# Tuning a minibinder against ribosomal protein uL22

The target is uL22, a protein of the large ribosomal subunit, from a Eubacteriaceae bacterium.

Target sequence: MEAKATAKHLRISPIKVKRVIDLIKGKNLKEAKDILEFTSNNRASHYVKKVVNSAAANAENNHNMNLDSLYVFHASANQGKMMRRYKAGSMGRANPIIHRTTHITVVLKERE

Starting minibinder, 77 residues: HHHHMSRAGRRMVHQVYQKMHKYAKRQAKKSKDPKKKAQYKALIKELRRIRRAASRSNDAKKVIQELLAAVLPVKLQ

Computed backbone of the complex, before any changes:
Amino acid sequence: MEAKATAKHLRISPIKVKRVIDLIKGKNLKEAKDILEFTSNNRASHYVKKVVNSAAANAENNHNMNLDSLYVFHASANQGKMMRRYKAGSMGRANPIIHRTTHITVVLKERE
Amino acid sequence: HHHHMSRAGRRMVHQVYQKMHKYAKRQAKKSKDPKKKAQYKALIKELRRIRRAASRSNDAKKVIQELLAAVLPVKLQ
């Protein structure tokens, strides 16, 4: 049985999120939370922490899982839609600004 | 080699190290158990060793994993 959470359209590049995700894959939930606290000055860690906490809440509330037995079975950072924004430029032209977005998924499972 | 850790990588290593060092110092100061106090003091030394060796690394993720491998067993015991 699995508990899953996804955050979509986050304004952060997938590469920055992958750095954090690679640290928590396979870790017990308690370990993953400690890792995210030690990396908390990183904006990516903030987003990943929110998704992990949502997955843990789903595990507890929707599946009645034991949080003490949970581990990060899967975590991914997939590129989302690029957001184009326009900034007023010289001579009346709009200069495009491109923001990469990311979808973060975390799946928690109970260890046996 | 002439390959060096990126500026972003160095910043992340520094920030992670500073949080861990602060944690270890607080635990060493407040711990009344001499065994635990010694463990946190040893952790502080190990964290410093890893950070000093990091100047020769081009891989911030690997350095952060070494820092975590040092701190997590002590914190989770």

The binder's first and third helices face a mostly helical site. There the target offers hydrophobic Leu23, Ile35 and Phe38, charged Arg19, Asp22, Glu31 and Asp34, and polar Thr39, Ser40 and Asn41. All structures and outcomes here are computed predictions, not laboratory measurements. Each candidate is compared with its parent, the best design so far.

## 1. Tyr23Gln and Leu72Gln

Problem: Binder Tyr23 rests on target Phe38, and binder Leu72 on target Asp34 and Ile35. Say we make both glutamine. Gain, loss or no real change in predicted binding?

Solution: A large loss, with no reliable bound arrangement. Polar glutamines probably cover this hydrophobic patch poorly, though neither change can be blamed alone.

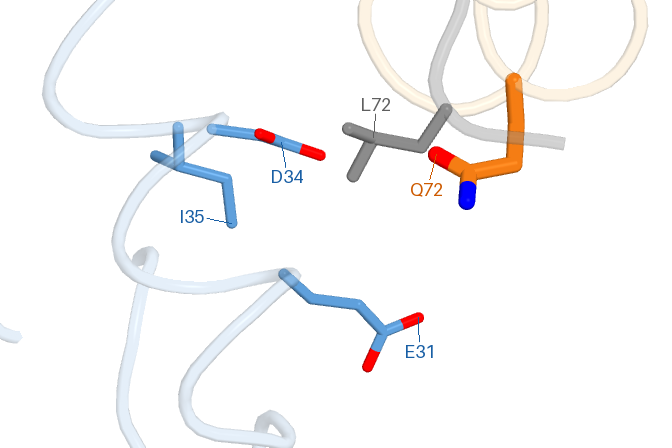
Leu72Gln beside target Glu31, Asp34 and Ile35, with the old side chain gray, the new one orange and target residues blue. Each close-up shows one of several predicted models, with close polar atoms joined by dashes; the text goes by what most predictions agree on, which may be fewer bonds.

## 2. Met20Phe and Leu68Lys

Problem: Binder Met20 touches target Phe38, and binder Leu68 touches target Ile35. Do these changes make a better or a worse predicted binder?

Solution: A far worse one, whose placement is uncertain. Burying lysine's charge against Ile35 is a likely cost, and the rigid phenylalanine may crowd Phe38.

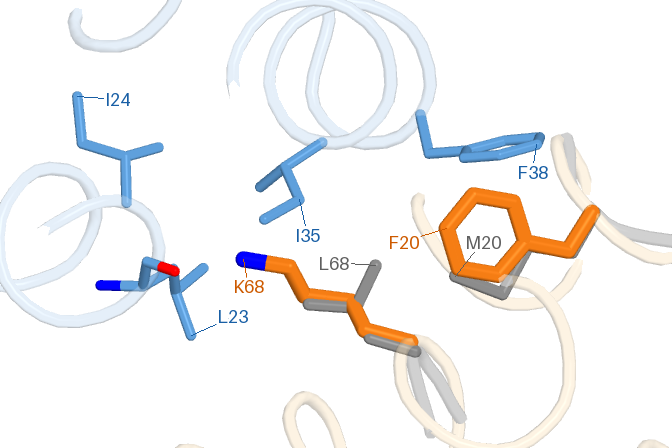
Leu68Lys and Met20Phe laid onto the parent's pose, with target Leu23, Ile35 and Phe38.

## 3. Lys75Glu and Leu76Ile

Problem: Binder Lys75 forms a salt bridge with target Asp34 and touches Phe38, while binder Leu76 meets target Lys30 and Glu31. Is this candidate's predicted binding stronger or weaker?

Solution: Much weaker, with no dependable contacts to inspect. Reversing the charge plausibly turns attraction to Asp34 into repulsion, though isoleucine may contribute too.

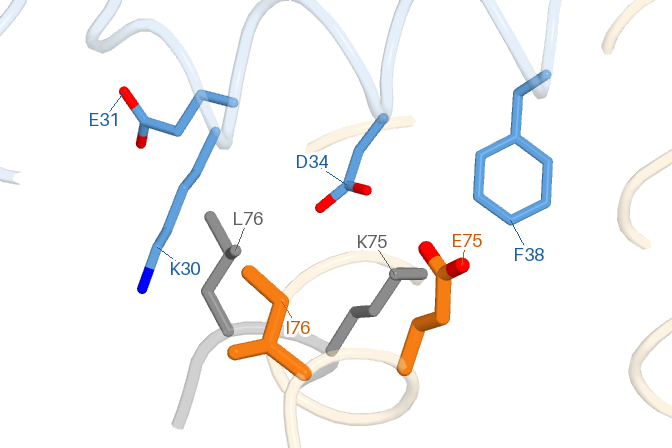
Lys75Glu and Leu76Ile with target Lys30, Glu31, Asp34 and Phe38.

## 4. Val16Pro and Ile64Leu

Problem: Binder Val16 sits against target Thr39, and binder Ile64 against target Leu23. Suppose we make both changes. Gain, loss or no real change?

Solution: No real change in predicted binding, so the parent stays. Leu64 keeps the Leu23 contact, Pro16 only grazes target Phe38 and Thr39, and binder Leu76 leaves target Lys30. Proline usually strains a helix, and the contacts do not explain its tolerance here.

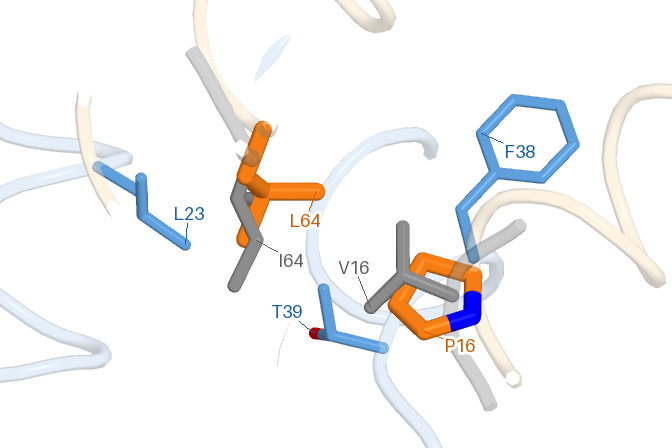
Val16Pro and Ile64Leu with target Leu23, Phe38 and Thr39.

## 5. Met20Leu and Leu76Gly

Problem: Binder Met20 lies against target Phe38, and binder Leu76, near the chain's end, against target Lys30 and Glu31. Would you expect a better or a worse binder?

Solution: A better predicted binder, which becomes the parent. Leu20 still meets Phe38, and binder Leu68 now reaches that ring too, while Gly76 makes no lasting contact. Closer packing around Phe38 may outweigh the contacts lost at the edge, but the two changes are not tested separately.

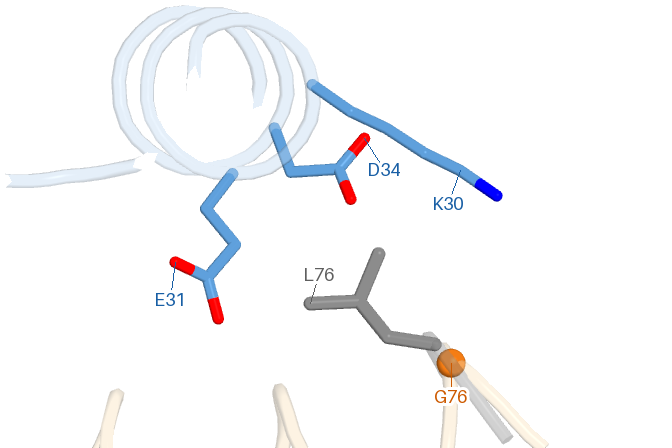
Leu76Gly with target Lys30, Glu31 and Asp34.

## 6. Gln15Arg and Leu20Met

Problem: Binder Gln15 touches target Asn41, and binder Leu20 touches target Phe38. Which word fits the candidate's predicted binding, stronger or weaker?

Solution: Weaker. Both new residues keep those partners, but binder Leu68 loses Phe38. This suggests that leucine at 20 helps Leu68 reach the ring, although Arg15 could share the blame.

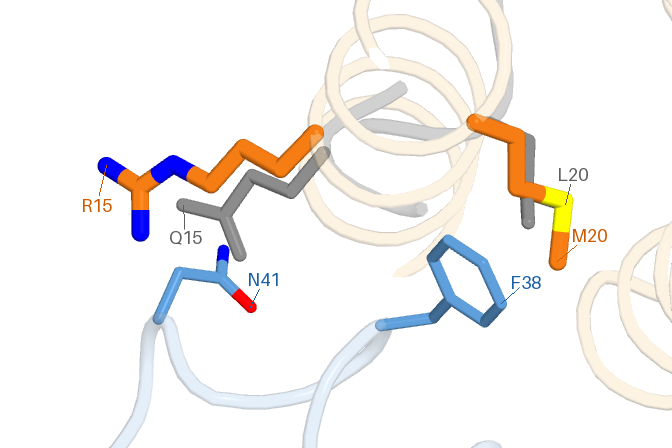
Leu20Met and Gln15Arg with target Phe38 and Asn41.

## 7. Ala8Phe and Leu68Arg

Problem: Binder Ala8 brushes target Arg19, while binder Leu68 nestles among target Leu23, Ile35 and Phe38. Say we introduce this pair. Does predicted binding gain, lose or hold?

Solution: It loses heavily, and no convincing complex emerges. Arginine probably suits this hydrophobic cluster poorly, and the effect of Phe8 cannot be separated out.

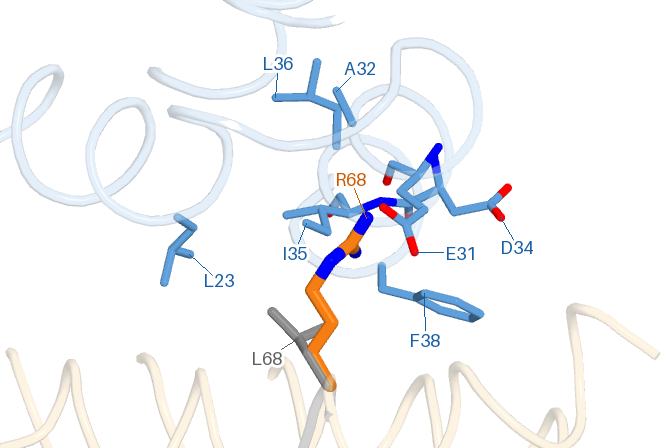
Leu68Arg laid onto the parent's pose, with target residues including Leu23, Ile35 and Phe38.

## 8. Ala8Ile and Lys19Glu

Problem: Binder Ala8 hardly reaches target Arg19. Binder Lys19 lies on target Phe38 and hydrogen-bonds to Ser40. Do the changes yield a better or a worse predicted binder?

Solution: A worse one. Ile8 meets target Lys16, and Glu19 keeps Phe38 but hydrogen-bonds to Asn41 instead. Binder Ser6 gains a hydrogen bond to target Arg19, and binder Met12 meets target Arg19 and Val20. However, binder Val16 leaves target Thr39, and binder Lys61 loses its salt bridge to target Asp22. The binder seems to shift, trading useful contacts for less valuable ones.

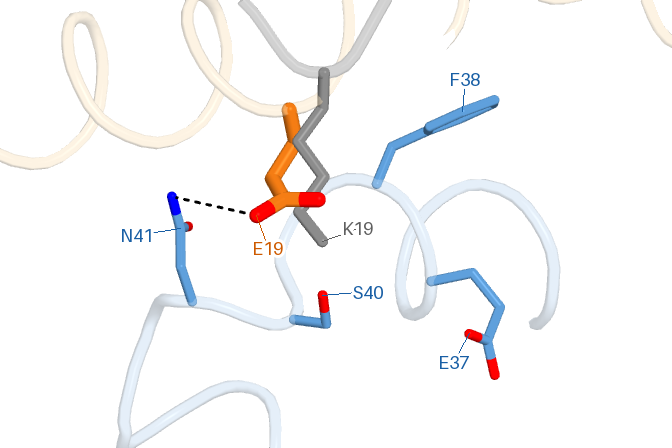
Lys19Glu with target Glu37, Phe38, Ser40 and Asn41.

## 9. Ile64Met and Leu72Met

Problem: Binder Ile64 contacts target Leu23, and binder Leu72 contacts target Asp34 and Ile35. With two methionines, is modelled binding stronger or weaker?

Solution: Weaker. Met64 only skims Leu23, while Met72 keeps Asp34 but exchanges Ile35 for Phe38. Methionine is hydrophobic too, so shape may be the issue: branched side chains seem to fit here better than flexible, unbranched ones.

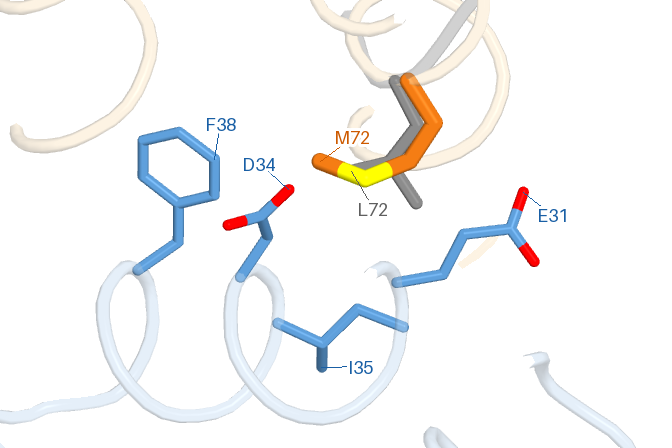
Leu72Met with target Glu31, Asp34, Ile35 and Phe38.

## 10. Val16Leu and Tyr23Leu

Problem: On the binder's first helix, Val16 meets target Thr39 and Tyr23 meets target Phe38. Say both become leucine. Gain, loss or no real change?

Solution: A large predicted loss, leaving the binding geometry unresolved. Phe38 may need an aromatic partner, which would also fit candidate 1. Leucine could also be too bulky at 16.

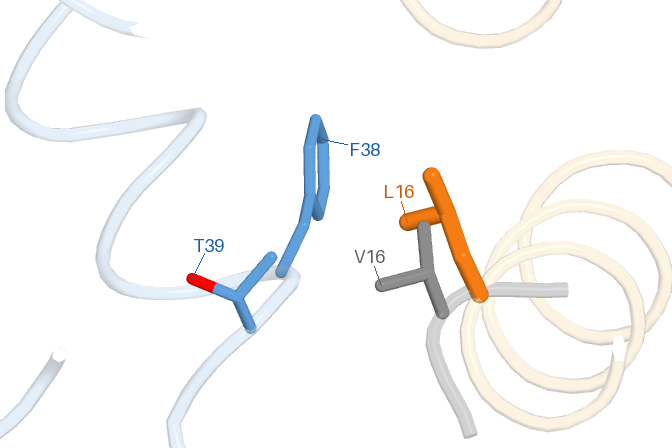
Val16Leu with target Phe38 and Thr39.

## 11. Lys19Asp and Leu68Tyr

Problem: Binder Lys19 engages target Phe38 and Ser40, and binder Leu68 touches target Leu23, Ile35 and Phe38. Is the result predicted to be a better or a worse binder?

Solution: Far worse, with no trustworthy placement. Aspartate may be too short to replace lysine's contacts, and tyrosine too large for leucine's space.

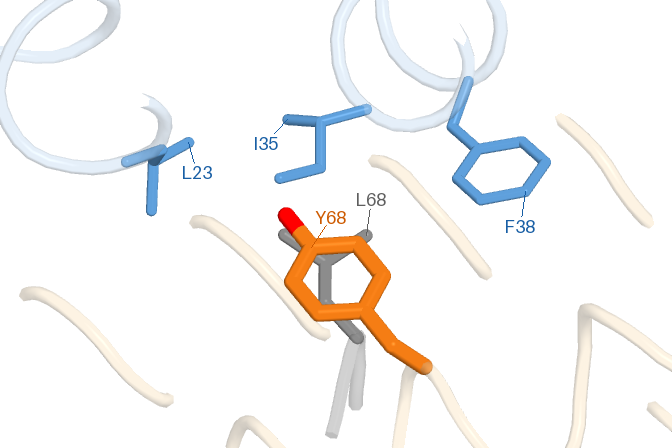
Leu68Tyr with target Leu23, Ile35 and Phe38.

## 12. Val16Gln and Tyr23Val

Problem: Binder Val16 and Tyr23 lean on target Thr39 and Phe38, respectively. Pick the word for this candidate's predicted binding: stronger or weaker?

Solution: Weaker by a wide margin, with no clear interface. Valine probably cannot cover Phe38 as tyrosine does. Each replacement of Tyr23 so far accompanies a large loss, though always alongside another change, here a longer, polar residue at 16.

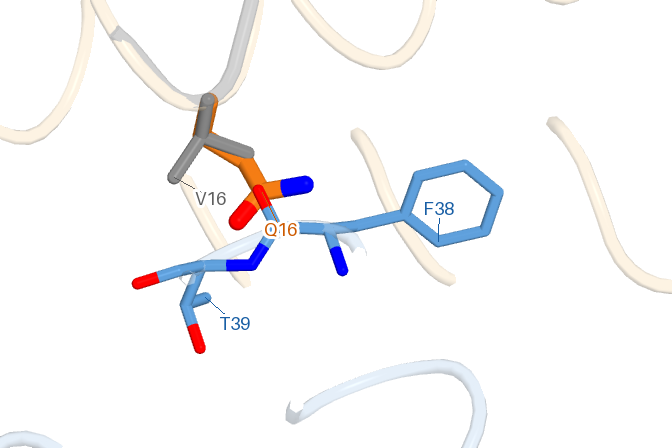
Val16Gln laid onto the parent's pose, with target Phe38 and Thr39.

## 13. Lys19Leu and Leu68Lys

Problem: Binder Lys19 touches target Phe38 and Ser40, while binder Leu68 faces target Leu23, Ile35 and Phe38. Suppose they trade places. Gain, loss or no real change?

Solution: A large predicted loss, and the binder finds no settled position. Composition is unchanged, so location matters. The swap likely puts charge in the hydrophobic cluster, and leucine's side chain cannot hydrogen-bond to Ser40.

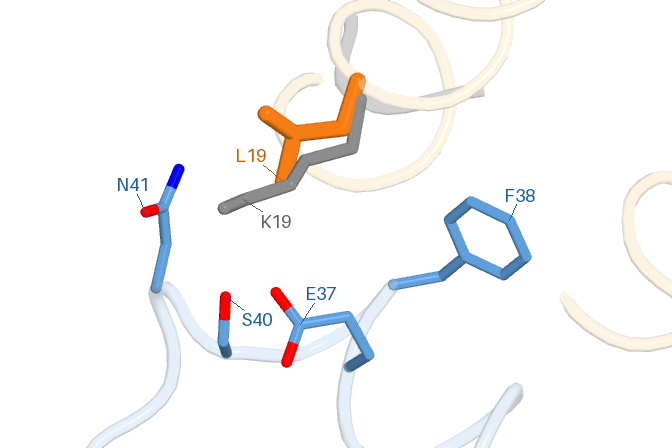
Lys19Leu laid onto the parent's pose, with target Glu37, Phe38, Ser40 and Asn41.

## 14. Leu72Asn and Lys75Tyr

Problem: Binder Leu72 covers target Asp34 and Ile35, and binder Lys75 pairs with target Asp34 while touching Phe38. Should we expect a better or a worse binder?

Solution: A far worse predicted binder, with contacts too uncertain to read. Tyrosine cannot form the salt bridge, and polar asparagine is probably a poor partner for Ile35.

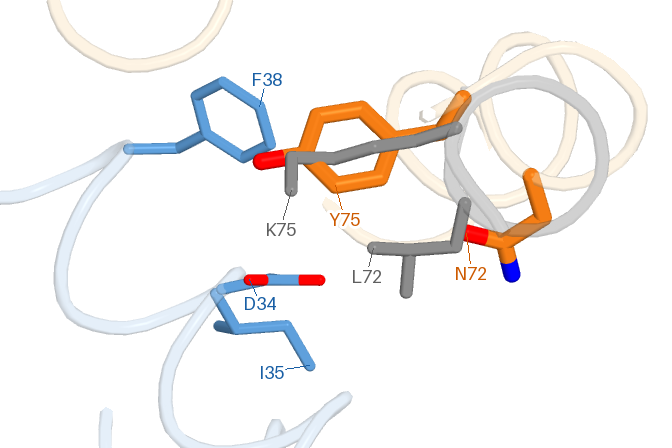
Lys75Tyr and Leu72Asn with target Asp34, Ile35 and Phe38.

## 15. Lys19Glu and Leu20Trp

Problem: Binder Lys19 and Leu20 both touch target Phe38, and the lysine also hydrogen-bonds to target Ser40. Is computed binding stronger or weaker after the changes?

Solution: Much weaker, without a credible bound structure. Lys19Glu accompanies a smaller loss in candidate 8, so crowding by tryptophan is a plausible extra cost, although that candidate also differs at position 8.

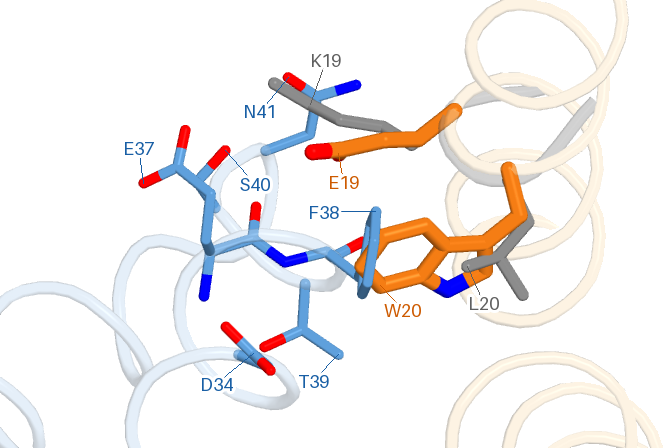
Lys19Glu and Leu20Trp laid onto the parent's pose, with target residues including Glu37, Phe38 and Ser40.

## 16. Gly9Glu and Ile64Leu

Problem: Binder Gly9, in the first helix, has no consistent target contact, and binder Ile64 touches target Leu23. Say we make both changes. Gain, loss or no real change?

Solution: A predicted gain, and both changes are kept. Leu64 stays on Leu23, while Glu9 lightly touches target Arg19. Glutamate may steady the helix better than glycine and attract the arginine, though no salt bridge appears. Ile64Leu also occurs in the neutral candidate 4, where proline could mask a benefit, so the credit remains open.

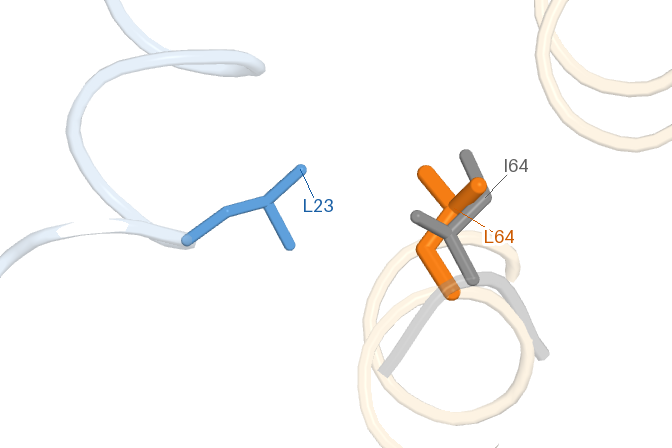
Ile64Leu with target Leu23.

## What does this target want from a binder?

The best design is candidate 16, which carries Gly9Glu, Met20Leu, Ile64Leu and Leu76Gly. It is predicted to be far better than the start, with a confidently modelled interface.

Final sequence: HHHHMSRAERRMVHQVYQKLHKYAKRQAKKSKDPKKKAQYKALIKELRRIRRAASRSNDAKKVLQELLAAVLPVKGQ

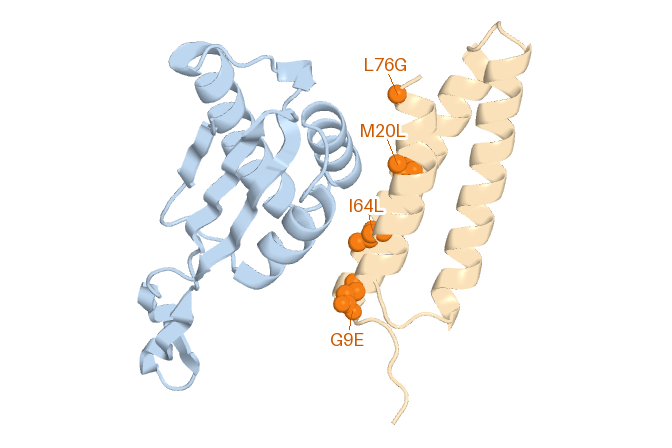
The final complex, with the target pale blue, the binder pale orange and side chains that differ from the start as orange spheres.

The predictions favor surrounding target Phe38 with binder Lys19, Leu20, Tyr23, Leu68, Val71 and Lys75, keeping an aromatic ring at 23 and leucine at 20. Leucines at binder positions 64, 68 and 72 cover target Leu23 and Ile35.

Around this core, they favor binder lysines at 61 and 75 for salt bridges to target Asp22 and Asp34, and at 19 for a hydrogen bond to target Ser40. Binder Met12, Gln15 and Val16 meet target Arg19, Asn41 and Thr39, respectively. Glutamate is accommodated at 9, and the side chain at 76 appears dispensable.

Because the changes come in pairs, lessons about single positions are inferences. Still, the predictions argue against charged or polar residues at 68 and 72, large aromatics at 20 and 68, methionines at 64 and 72, acids at 19 and 75, and giving up the ring at 23.